# Antibody substitutions against a bacterial cytochrome c

The antibody Fv studied here covers a mostly helical surface on a cytochrome c from Alphaproteobacteria, along with a loop running between helices. All structures and changes in binding are computed, not measured.

Target sequence: MIRWLFAAALLSAIAPPASAEWTKNQRVRFVGSCIEGCQATPNLSGPGKAACPTACNCLADQGEKTMTPADFEEADKAAAKDKMTPKMDELAKHFPACARQALGR

Starting antibody: VH: EVQLVESGGGLVQPGGSLRLSCAASGYTFTDYYMHWVRQAPGKGLEWVGMIDPEDGETRFNPNFKDRFTISADTSKNTAYLQMNSLRAEDTAVYYCATIENFGITITFWGQGTLVTVSS VL: DIQMTQSPSSLSASVGDRVTITCKSSQSIKTGFPGYNLLAWYQQKPGKAPKLLIWWASNLESGVPSRFSGSGSGTDFTLTISSLQPEDFATYYCQQTFSSLLTFGQGTKVEIK

Numbering is sequential along each chain. Each step alters the parent sequence, the best design so far.

## Step 1: Light-chain F33L

Problem: Light-chain F33, in CDR-L1, rests against target F30, S33, C34 and M88. What does leucine do here?

Solution: Predicted affinity falls sharply. The complex can no longer be modelled with confidence, so the new contacts are unknown. Leucine may be too small to replace the ring.

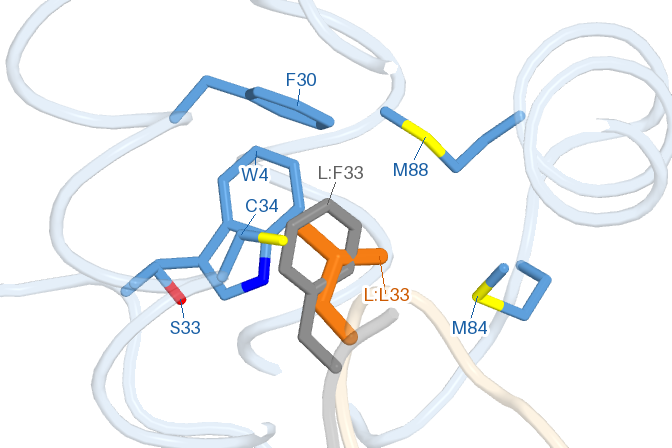
Light-chain F33L near target F30, S33, C34 and M88, with the old side chain gray, the new one orange and target residues blue. Dashes in these pictures mark polar contacts in a single prediction; the text counts only contacts that most of the models share.

## Step 2: Light-chain P34L

Problem: Light-chain P34 sits against target C34, L59 and F95. How does a larger nonpolar residue fare?

Solution: The substitution is predicted to be harmful. Leucine trades target C34 for A92, and light-chain F33 loses target S33 and M88. Proline's rigid ring probably positions its neighbor.

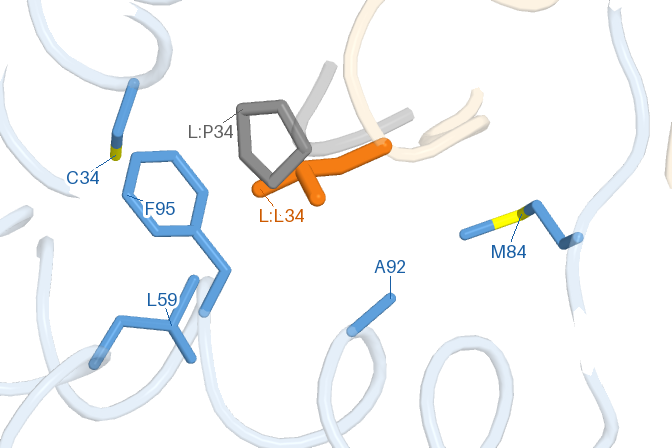
Light-chain P34L near target C34, L59, A92 and F95.

## Step 3: Heavy-chain Y33R

Problem: Heavy-chain Y33, in CDR-H1, lies against target N43 and S45. What happens with arginine?

Solution: Predicted affinity is about the same. Arginine keeps target S45 and hydrogen-bonds to the N43 backbone, while heavy-chain F102 loses target A51. The polar loop seems to accept either side chain.

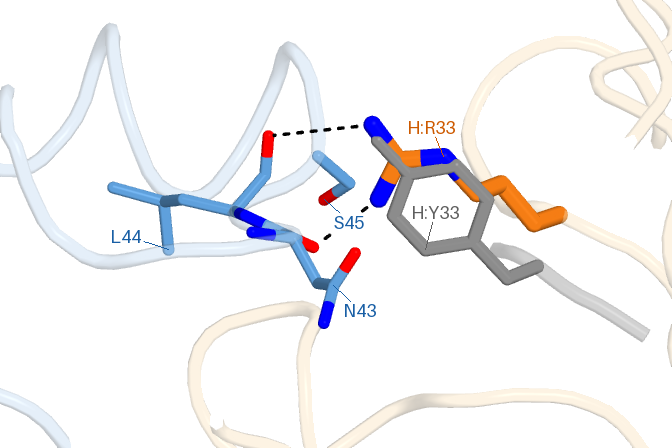
Heavy-chain Y33R near target N43, L44 and S45.

## Step 4: Heavy-chain N101L

Problem: Heavy-chain N101, in CDR-H3, only grazes target L103. Does leucine change binding?

Solution: The substitution is predicted to be harmless, with no clear gain. Leucine leans on target R100, a contact that apparently adds little.

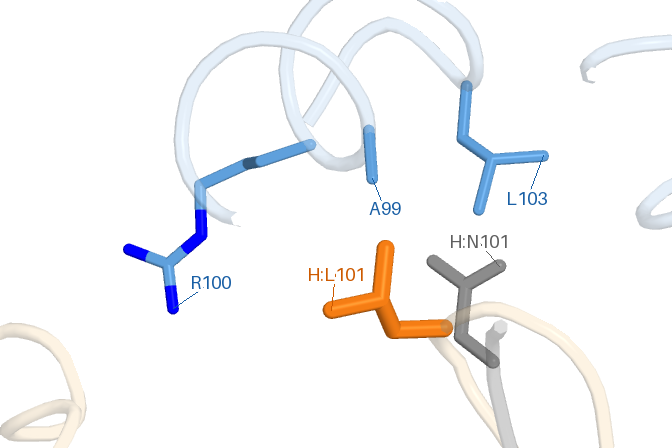
Heavy-chain N101L near target A99, R100 and L103.

## Step 5: Heavy-chain E100A

Problem: Heavy-chain E100 has no lasting contact with the target. What follows from trimming it to alanine?

Solution: This is a predicted loss. Alanine brushes target L103 and R105, while heavy-chain F102 and I104 gain target F95 and T41, respectively. These contacts do not explain the result; glutamate may support CDR-H3's shape or complement nearby positive charge.

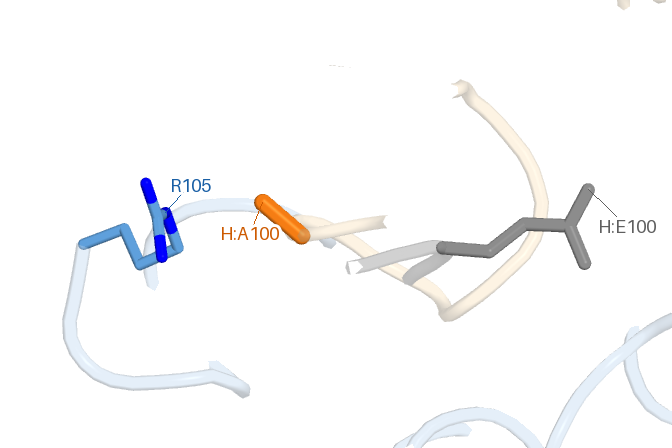
Heavy-chain E100A near target R105, with the old binder laid onto the new pose.

## Step 6: Light-chain L38I

Problem: Light-chain L38 presses against target T41. How does its isomer compare?

Solution: Isoleucine is predicted to diminish binding. It only skims target T41 and P42, perhaps because branching nearer the backbone spoils the fit.

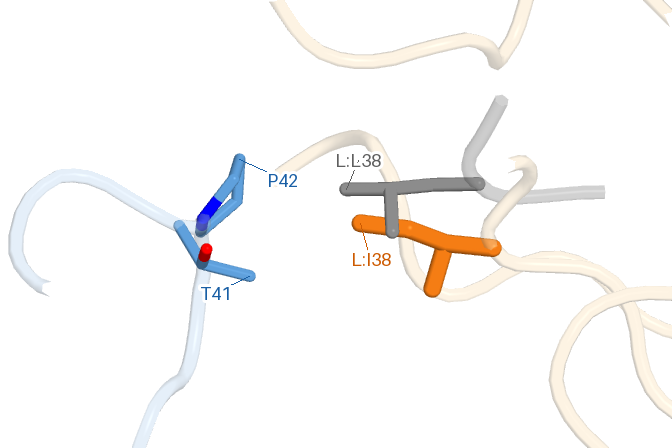
Light-chain L38I near target T41 and P42.

## Step 7: Light-chain P34E

Problem: Light-chain P34 faces target C34, L59 and F95. What does a negative charge do here?

Solution: The predicted loss is large, and no reliable binding arrangement emerges. Glutamate, like leucine, removes proline's constraint, and probably also puts a charge into nonpolar surroundings.

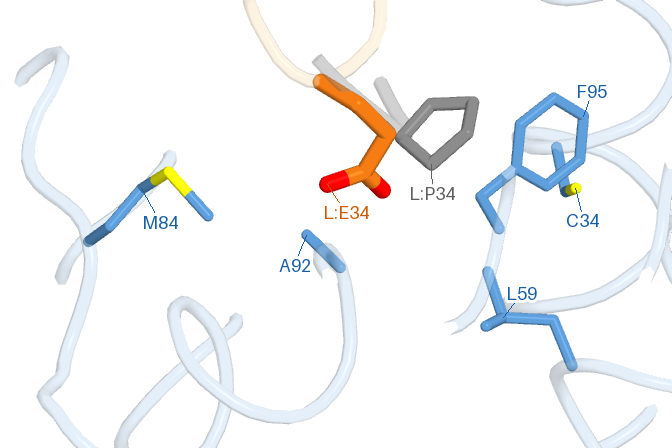
Light-chain P34E near target C34, L59 and F95.

## Step 8: Heavy-chain N101D

Problem: Heavy-chain N101 makes only glancing contact with target L103. How does aspartate, similar in shape but charged, fare?

Solution: Predicted affinity rises, and D101 joins the parent sequence. It lies against target R105 and forms a salt bridge with it, although heavy-chain Y33 loses target S45. Since leucine made no difference, charge is the likely benefit.

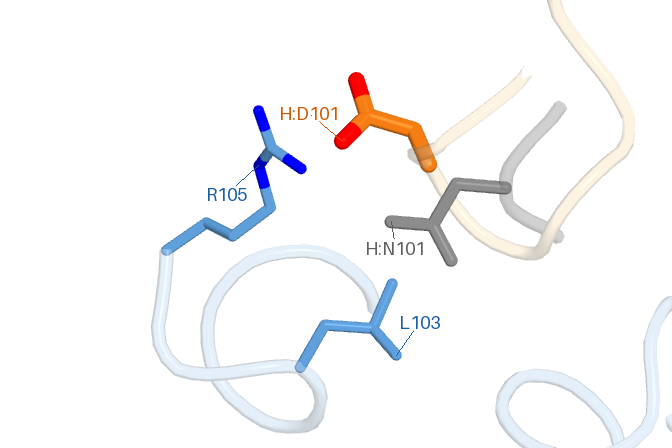
Heavy-chain N101D near target L103 and R105.

## Step 9: Light-chain Y36A

Problem: Light-chain Y36 hydrogen-bonds to target T41 and lies against F95. What is the effect of alanine?

Solution: The substitution is predicted to be very harmful. Alanine holds neither contact, and heavy-chain D101 loses its salt bridge to target R105. Removing the ring probably leaves a gap that unsettles the wider interface.

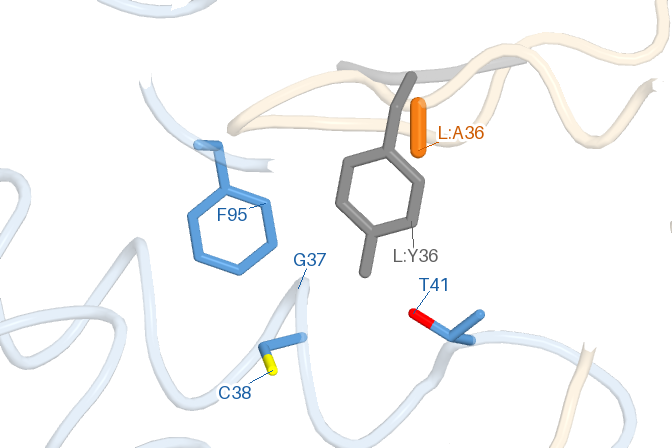
Light-chain Y36A near target G37, C38, T41 and F95.

## Step 10: Light-chain W56Y

Problem: Light-chain W56, in CDR-L2, covers target F95, P96 and A99. How does tyrosine compare?

Solution: Predicted affinity falls steeply. Tyrosine retains only target P96, and a new salt bridge between light-chain K30 and target D89 does not compensate. The smaller ring seems unable to span this helical surface.

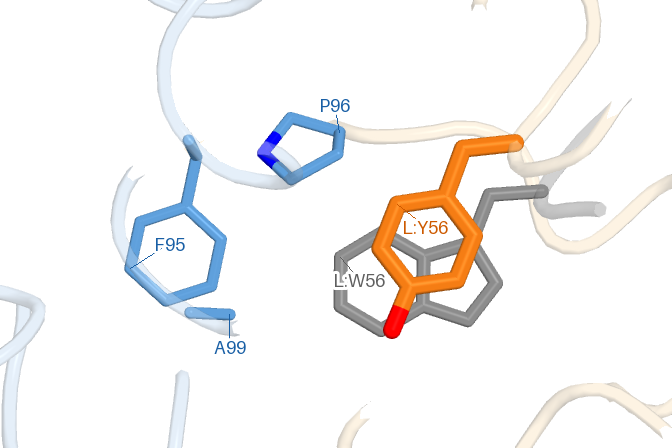
Light-chain W56Y near target F95, P96 and A99.

## Step 11: Light-chain S100D

Problem: Light-chain S100, in CDR-L3, just brushes target N43. What does aspartate do?

Solution: Predicted binding is essentially unchanged. Aspartate finds no steady partner, though light-chain L38 gains target P42. This side chain probably contributes little directly.

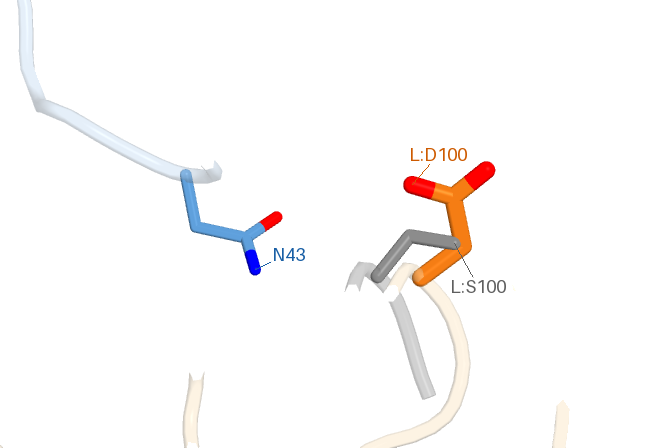
Light-chain S100D near target N43.

## Step 12: Light-chain S100G

Problem: Light-chain S100 has only its faint contact with target N43. What if the side chain is removed?

Solution: Glycine is predicted to boost binding and enters the parent sequence. Its backbone hydrogen-bonds to target N43, replacing backbone bonds from light-chain T97 and S99. Heavy-chain M50 gains target N43, and light-chain L38 gains P42, as it did with aspartate. Glycine's flexibility probably lets CDR-L3 settle better around target N43.

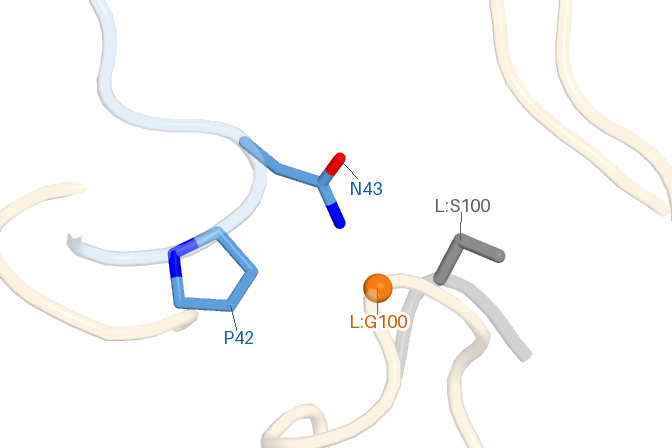
Light-chain S100G near target P42 and N43.

## Step 13: Light-chain W56F

Problem: Light-chain W56 spans target F95, P96 and A99. How does a wholly nonpolar ring fare?

Solution: The result is a large predicted loss. Phenylalanine keeps target F95 and P96 but misses A99, as tyrosine did. Heavy-chain F102 gains target F95, and light-chain K30 again pairs with target D89. Both substitutions suggest that tryptophan's breadth matters.

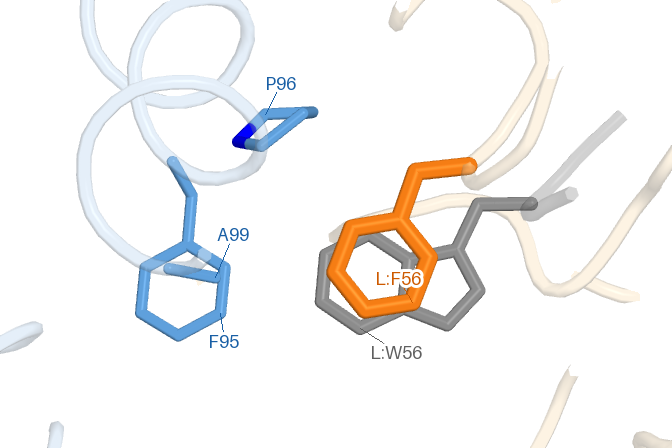
Light-chain W56F near target F95, P96 and A99.

## Step 14: Light-chain Y36N

Problem: Light-chain Y36 links target T41 and F95. What happens with a shorter polar side chain?

Solution: Predicted affinity falls. Asparagine keeps target F95 but loses the T41 hydrogen bond, and light-chain P34 loses target L59. New heavy-chain contacts (Y32 with target R105, D101 with R100, I104 with T41) do not offset this. As with alanine, tyrosine's reach is probably what is missing.

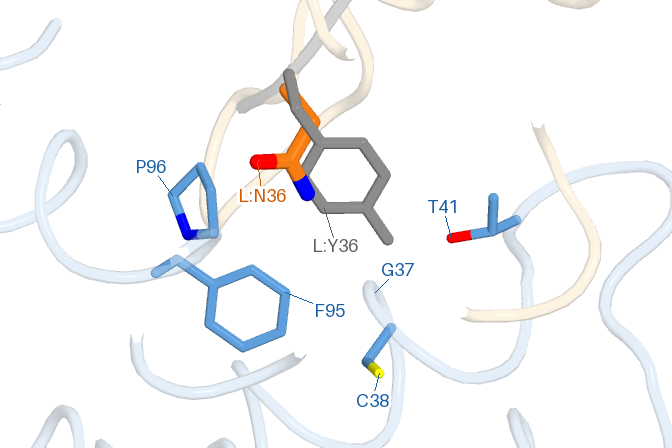
Light-chain Y36N near target T41 and F95.

## Step 15: Heavy-chain Y33F

Problem: Heavy-chain Y33 now rests against target N43. What does removing its hydroxyl do?

Solution: The substitution is predicted to be neutral, and the parent sequence stands. Phenylalanine keeps the same contact, so the hydroxyl appears dispensable.

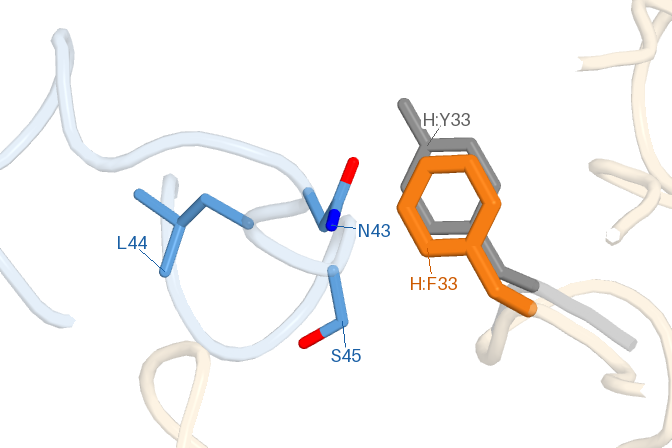
Heavy-chain Y33F near target N43, L44 and S45.

## The resulting design

The best design combines heavy-chain N101D and light-chain S100G: VH: EVQLVESGGGLVQPGGSLRLSCAASGYTFTDYYMHWVRQAPGKGLEWVGMIDPEDGETRFNPNFKDRFTISADTSKNTAYLQMNSLRAEDTAVYYCATIEDFGITITFWGQGTLVTVSS VL: DIQMTQSPSSLSASVGDRVTITCKSSQSIKTGFPGYNLLAWYQQKPGKAPKLLIWWASNLESGVPSRFSGSGSGTDFTLTISSLQPEDFATYYCQQTFSGLLTFGQGTKVEIK

It is a predicted gain over the start, with a moderately confident interface. In this model, heavy-chain D101 hydrogen-bonds to target S45 and touches L103, while target R105 pairs with light-chain E61. The salt bridge of step 8 is therefore an uncertain explanation for aspartate's benefit.

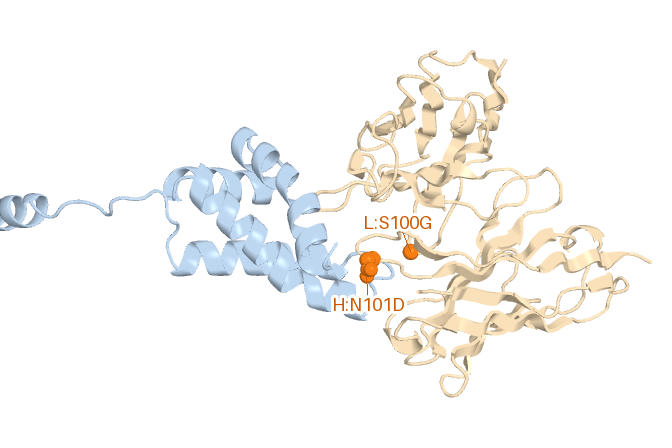
The final complex, with the target pale blue, the binder pale orange and side chains that differ from the start as orange spheres.

## What this target wants

Against the target's helices, the predictions favor closely fitting rings on the light chain: F33 at target F30 and M88, rigid P34 at L59 and F95, Y36 reaching from F95 to T41, and broad W56 across F95, P96 and A99. Light-chain L38 suits target T41 better than isoleucine does. Heavy-chain F102 also makes extensive nonpolar contact, but its importance is untested.

Near the target's C-terminal arginines, the predictions favor acidic heavy-chain E100 and D101. Beside target N43, they favor glycine at light-chain position 100 and tolerate tyrosine, phenylalanine or arginine at heavy-chain position 33.

They argue against shrinking the light-chain aromatics at positions 33, 36 and 56, or replacing light-chain P34, especially with a negative charge. New contacts elsewhere do not make up for those predicted losses.